Engineer: How does a nanobody grip a largely helical surface that mixes acidic side chains, which are costly to take out of water, with hydrophobic ones that prefer burial?

The target is a Rhodobacter DUF1127 domain-containing protein: MTFAASLALPRRLTLEPIARKIEQFRAARAKHSKYLALLDELQNMSNRDWDDIGLSRLNAHEIARQTVYGR

The starting nanobody is: QVQLQESGGGLVQAGGSLRLSCATSTHTFSRYHMAWFRQAPGKEREFVAVLYKRTGFTDYANSVKNRFTISRDNAKNTVYLQMNSLKPEDTAVYYCAAGRAFIPPLGIYEVDNWGQGTQVTVSS

The predicted pose of the binder on its target:
Amino acid sequence: MTFAASLALPRRLTLEPIARKIEQFRAARAKHSKYLALLDELQNMSNRDWDDIGLSRLNAHEIARQTVYGR
Amino acid sequence: QVQLQESGGGLVQAGGSLRLSCATSTHTFSRYHMAWFRQAPGKEREFVAVLYKRTGFTDYANSVKNRFTISRDNAKNTVYLQMNSLKPEDTAVYYCAAGRAFIPPLGIYEVDNWGQGTQVTVSS
């Protein structure tokens, strides 16, 4: 969630923890967006492309997750 | 057969920057994911960066993350590799690659075509 309105009231001590949490949230959303983009690319590969690499389209979600999140 | 033409290699001091270019045809650029690989003498060719054609998703080898940026110019059918903060360890022949299936965490790179390569030498 974006705190555009709440940014009008920060104190230095409260700003640093809030800014860190906002950045953590933005980083998580950025990773999820990358996961969705990769999954879209994998799902748009042809059946021949999947056969050529010896993997199953059924594993596309797992492959995208491993690529972006590492596990 | 797809034709890929690299340029932009050369000699640079450590800490310096270079931008590599890979020009191709419209058909190649619209059909294939684009990637950069490199090969140092006596070593296997290794993955550097990928740009997926459909979504623009990018990924990088850990050794170059945050220093290298892959990008493209659709009007020129050209893919770039911006290399910043270069280290002697980055010395290699850099190859442009086009392929329809790249899965970095599995080490799977189905390259349909390679460029001729361009030498990058980073001096200390």
């Amino acid at each position: 969630m974006t705190f555009a309105a709440s940014l009008a009231l920060p104190r230095r001590l409260t700003l640093e923890p809030i800014a860190r949490k906002i950045e953590q949230f933005r980083a998580a959303r950025a990773k999820h967006s990358k996961y969705l983009a990769l999954l879209d690319e994998l799902q748009n590969m042809s059946n021949r492309d999947w056969d050529d690499i010896g993997l199953s389209r059924l594993n596309a979600h797992e492959i995208a997750r491993q690529t972006v999140y590492g596990r | 057969q797809v034709q890929l033409q690299e340029s932009g290699g050369g000699l640079v001091q450590a800490g310096g920057s270079l931008r590599l270019s890979c020009a191709t045809s419209t058909h190649t650029f619209s059909r294939y994911h684009m990637a950069w690989f490199r090969q140092a003498p006596g070593k296997e060719r290794e993955f550097v960066a990928v740009l997926y054609k459909r979504t623009g998703f990018t990924d990088y080898a850990n050794s170059v993350k945050n220093r290298f940026t892959i990008s493209r110019d659709n009007a020129k059918n050209t893919v770039y590799l911006q290399m910043n903060s270069l280290k002697p360890e980055d010395t290699a022949v850099y190859y442009c690659a086009a392929g329809r299936a790249f899965i970095p965490p599995l080490g799977i790179y189905e390259v349909d075509n390679w460029g001729q390569g361009t030498q990058v030498t980073v001096s200390s």

Analyst: Every structure and binding effect here is computed and would need confirming by experiment. Numbering runs sequentially along each chain, not by an antibody scheme. Each design mutates the parent, the best binder so far.

Engineer: The start has no reliable pose, so Leu106 in CDR3 has no assignable contacts. True or false: Leu106Tyr would favor binding.

Analyst: True, as predicted, and it becomes the parent. Tyr106 rests against target Leu55, Ile63 and Gln66 and hydrogen-bonds to Gln66. A ring with a polar tip plausibly suits this hydrophobic patch and its polar edge.

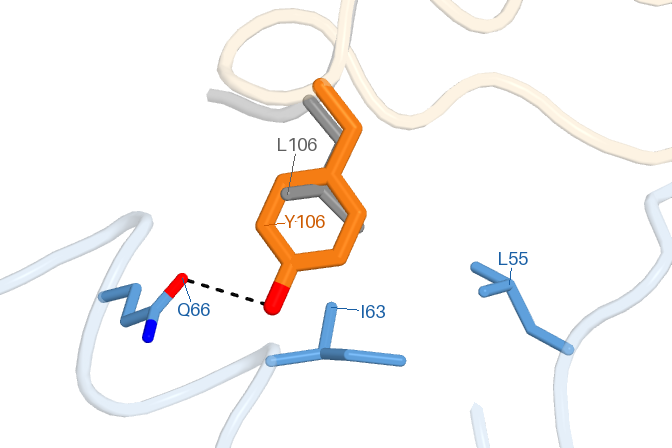
Leu106Tyr beside target Leu55, Ile63 and Gln66, with the old side chain gray, the new one orange and target residues blue. In every panel, a dashed line is a polar contact in that particular model; only those that persist from model to model count as bonds in the text.

Engineer: In CDR2, Tyr52 touches target Leu38 and Glu41. Thr55 touches target Ala37, Asp40 and Glu41, hydrogen-bonding to Glu41 and the Ala37 backbone. Any binding penalty from Tyr52Phe + Thr55Ile?

Analyst: Yes, a large predicted penalty, with no dependable pose. Both mutations remove hydroxyls, though this pair cannot apportion the blame.

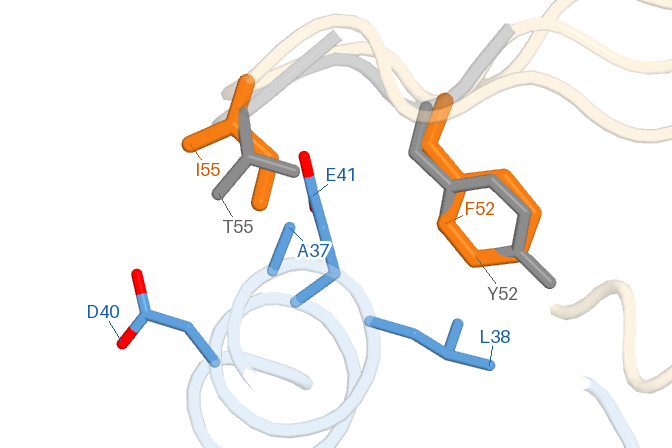
Tyr52Phe + Thr55Ile near target Ala37, Leu38, Asp40 and Glu41.

Engineer: Would Thr55Ile + Tyr106Phe, changing that threonine and the hydrogen-bond partner of target Gln66, help or hurt?

Analyst: Hurt, badly, in the model, and the pose is again unresolved. Suspicion falls on the shared Thr55Ile, but neither design isolates it.

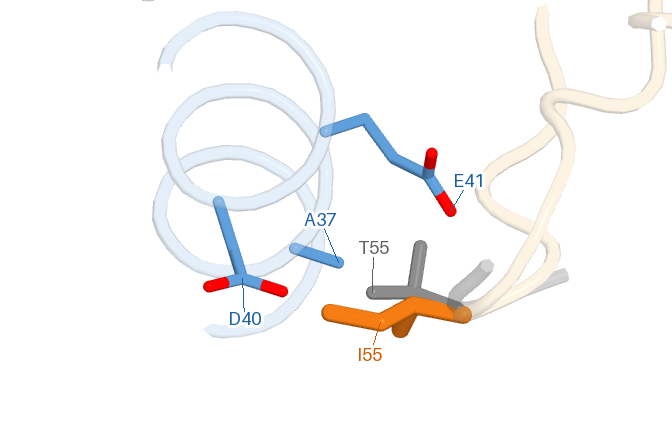
Thr55Ile near target Ala37, Asp40 and Glu41.

Engineer: Binder Arg54 touches target Asp40, Glu41 and Asn44, with a salt bridge to Asp40 and a backbone hydrogen bond to Glu41. Is binding increased, decreased or unchanged by Arg54Gln?

Analyst: Predicted binding is decreased, and the placement becomes uncertain. Neutral glutamine cannot form the salt bridge, which may matter in this parent.

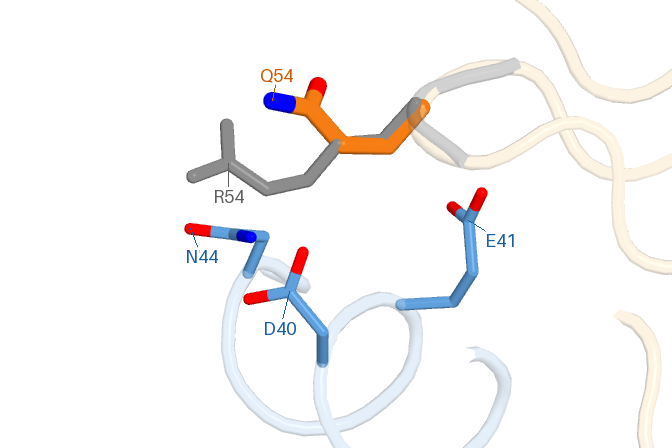
Arg54Gln near target Asp40, Glu41 and Asn44.

Engineer: Should Tyr52Ile + Arg54Thr go into affinity maturation? It replaces the ring against target Leu38 and the charge facing Asp40.

Analyst: No; it greatly undermines predicted binding, leaving no trustworthy pose. The shorter, branched side chains may fit poorly, but their effects are inseparable here.

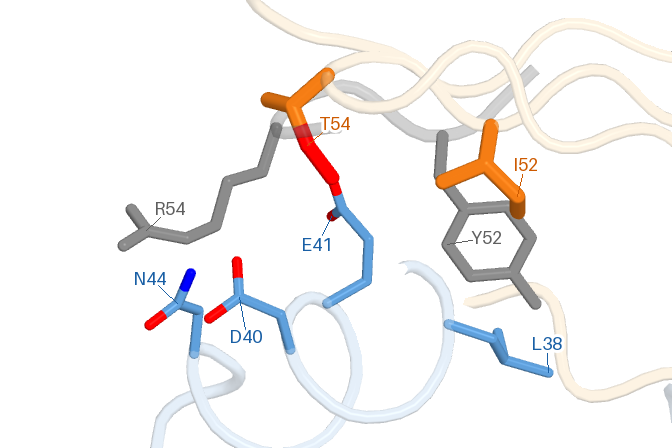
Tyr52Ile + Arg54Thr near target Leu38, Asp40, Glu41 and Asn44.

Engineer: Binder Phe57 lies against target Lys34, Leu38, Thr67 and Val68, while Arg54 pairs with Asp40. True or false: Arg54Lys + Phe57Arg would favor binding.

Analyst: False; modelled binding is far worse, with no settled pose. Lysine keeps the charge, so I suspect arginine is a poor substitute for the packed ring, though either mutation could contribute.

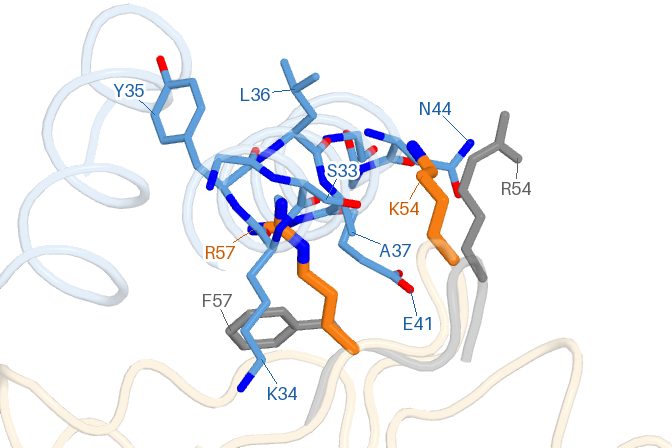
Arg54Lys + Phe57Arg laid onto the parent's pose, near target residues including Lys34, Leu38 and Asp40.

Engineer: Any penalty from Tyr52Phe alone, at the contact with target Leu38 and Glu41?

Analyst: None predicted, and no bonus, so the parent stays. Phenylalanine keeps both contacts, suggesting the hydroxyl is dispensable. Elsewhere, binder Ile103 gains contact with target Leu55 and binder Pro105 with target Ile63, while Tyr106 loses its hydrogen bond.

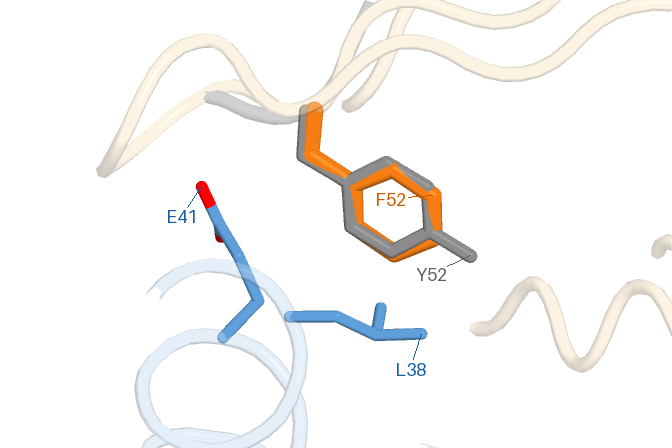
Tyr52Phe beside target Leu38 and Glu41.

Engineer: Would Thr55Glu help or hurt, where threonine hydrogen-bonds to target Ala37 and Glu41?

Analyst: It is expected to hurt severely, and no reliable pose emerges. Together with the isoleucine designs, this suggests the spot needs something small and polar. Target Asp40 and Glu41 probably also repel glutamate.

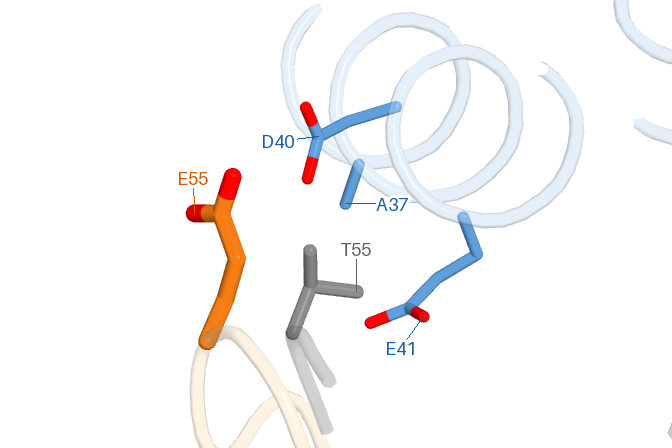
Thr55Glu near target Ala37, Asp40 and Glu41.

Engineer: Ser30 in CDR1 has no persistent contact, and Glu110 in CDR3 touches target Ile53. How would you classify binding after Ser30Arg + Glu110Arg?

Analyst: Increased, by prediction, and both carry forward. Arg30 also lacks a persistent contact, Arg110 meets target Asp52, and binder Arg100 gains a salt bridge to target Asp49. Reversing a negative charge near these aspartates is the likely explanation, but neither mutation is tested alone.

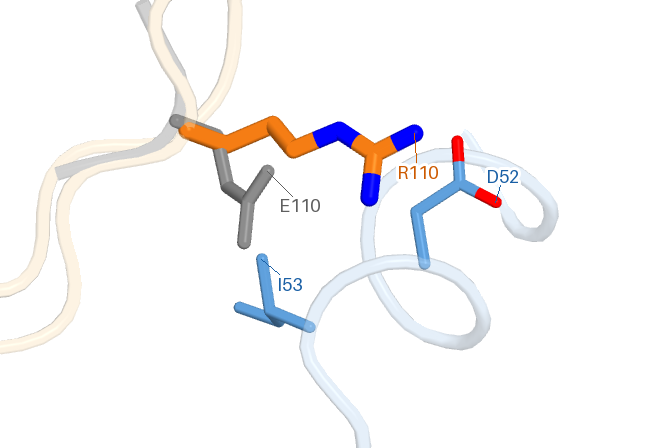
Glu110Arg beside target Asp52 and Ile53.

Engineer: Should Tyr52Leu + Arg54Ile be adopted? The old residues span target Leu38, Asp40, Glu41 and Asn44.

Analyst: No; computed binding falls sharply, without a credible pose. Losing the ring, putting a hydrocarbon beside acidic residues, or both could be responsible.

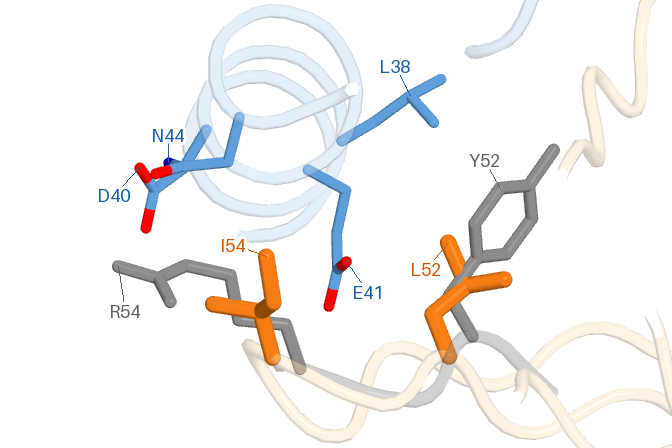
Tyr52Leu + Arg54Ile near target Leu38, Asp40, Glu41 and Asn44.

Engineer: Pro105 in CDR3 touches target Gln66 and Thr67. True or false: Pro105Val would favor binding.

Analyst: True, by a large predicted margin, making this the parent. Val105 retains only the Gln66 contact, while binder Phe57 gains target Ala37. These contacts hardly explain the gain; perhaps removing proline's backbone constraint lets the loop settle better.

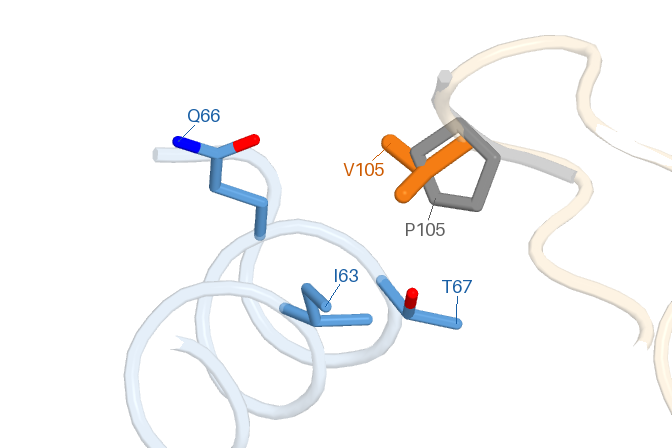
Pro105Val near target Ile63, Gln66 and Thr67.

Engineer: Tyr52 still meets target Leu38 and Glu41. Any penalty from Tyr52Phe in this parent?

Analyst: Neither penalty nor bonus is predicted, so tyrosine stays. Both contacts persist, again pointing to the ring as the useful part.

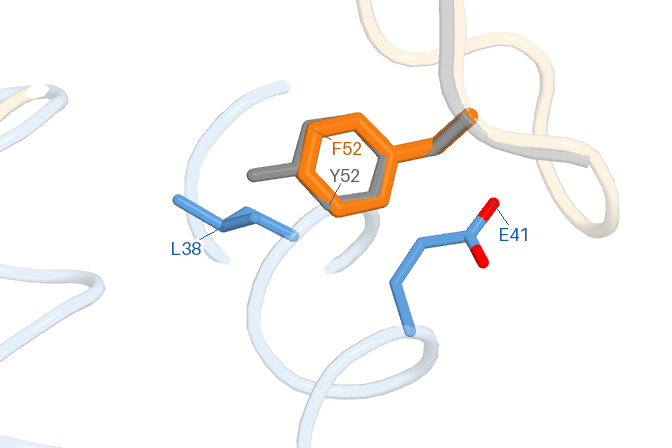
Tyr52Phe with target Leu38 and Glu41.

Engineer: Arg54 now touches target Asp40 and Asn44, keeping its salt bridge and its backbone bond to Glu41. Would Arg54Asn help or hurt?

Analyst: Neither, really, in the model; arginine stays. Asn54 loses the bridge but keeps the backbone bond, adding packing and another hydrogen bond to Glu41. That may compensate, or this parent may be more tolerant than the one that received glutamine.

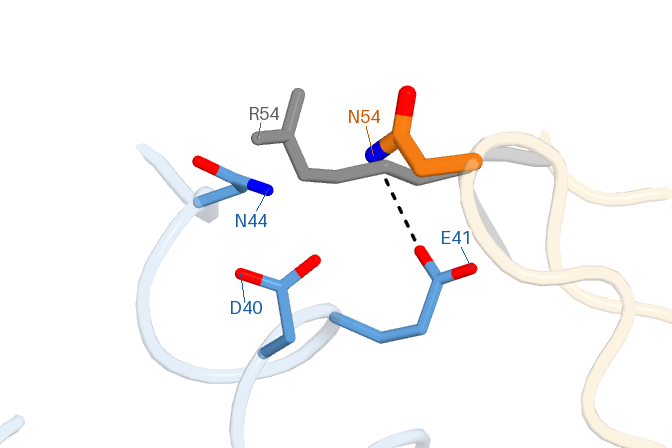
Arg54Asn near target Asp40, Glu41 and Asn44.

Engineer: Gly56 in CDR2 only grazes target Glu41. Classify the effect of Gly56Glu.

Analyst: Predicted binding is essentially unchanged, and glycine stays. Glu56 also just brushes Glu41, perhaps leaving its charge in solvent. Binder Phe57 loses its contact with target Ala37 at no evident cost.

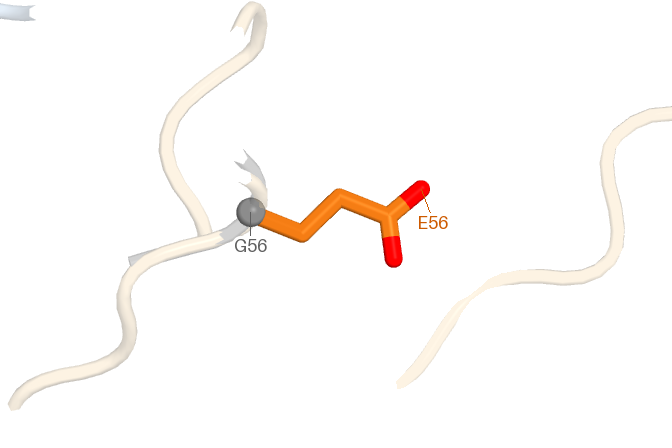
Gly56Glu, with no target residue close enough to be drawn.

Engineer: Val105 rests on target Gln66. Should Val105Ile go into affinity maturation?

Analyst: It's optional; modelled binding seems unaffected, and valine stays. Isoleucine touches the same glutamine, so its extra carbon apparently adds little.

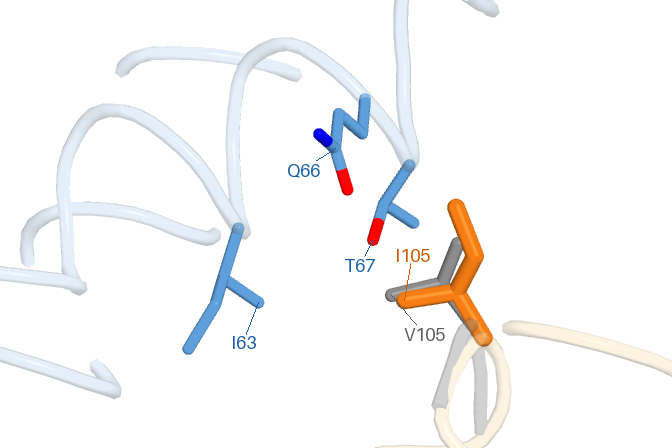
Val105Ile near target Ile63, Gln66 and Thr67.

Engineer: Binder Lys53 scarcely reaches target Glu41, and Val105 still meets target Gln66. True or false: Lys53Asp + Val105Tyr would favor binding.

Analyst: False; it is predicted to disfavor binding. Asp53 remains peripheral, while Tyr105 touches target Gln66 and Thr67. An acid near Glu41 or a bulky ring in the loop might be the cause; the contacts don't decide.

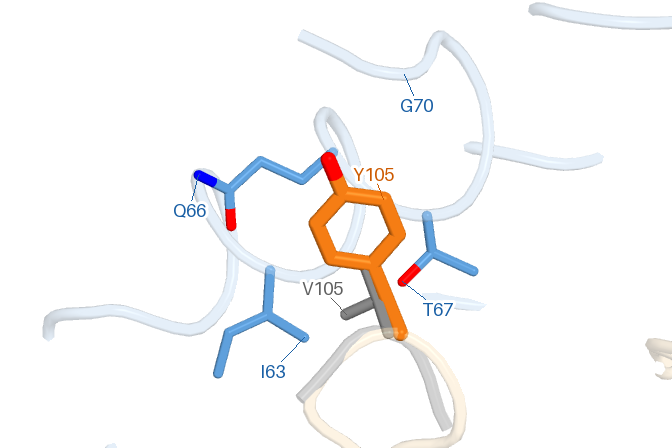
Val105Tyr near target Ile63, Gln66, Thr67 and Gly70.

Engineer: Which design comes out best overall?

Analyst: Ser30Arg + Pro105Val + Leu106Tyr + Glu110Arg, with a confidently modelled interface and far better predicted binding than the start: QVQLQESGGGLVQAGGSLRLSCATSTHTFRRYHMAWFRQAPGKEREFVAVLYKRTGFTDYANSVKNRFTISRDNAKNTVYLQMNSLKPEDTAVYYCAAGRAFIPVYGIYRVDNWGQGTQVTVSS

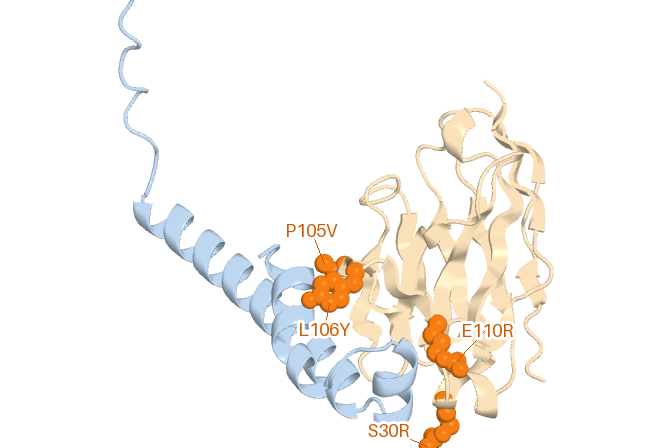
The final complex, with the target pale blue, the binder pale orange and side chains that differ from the start as orange spheres.

Engineer: What does this target want from a binder?

Analyst: The predictions favor hydrophobic packing bordered by well-matched polar groups. In CDR3, Ala101, Ile103, Tyr106 and Ile108 cover target Ile53, Leu55 and Ile63, with Tyr106 also bonding to Gln66. Binder position 105 prefers valine or isoleucine to proline, and Arg100 and Arg110 form salt bridges with target Asp49 and Asp52.

In CDR2, they favor aromatic rings at 52 and 57 against target Leu38, and small, hydrogen-bonding Thr55 against target Ala37 and Glu41. Binder position 54 takes arginine or, in the final background, asparagine. Avoid glutamate at 55 and be wary of glutamine at 54. On the weaker evidence of paired mutations, also avoid isoleucine at 55, aliphatic replacements at 52 and 54, arginine at 57, and Asp53 together with Tyr105.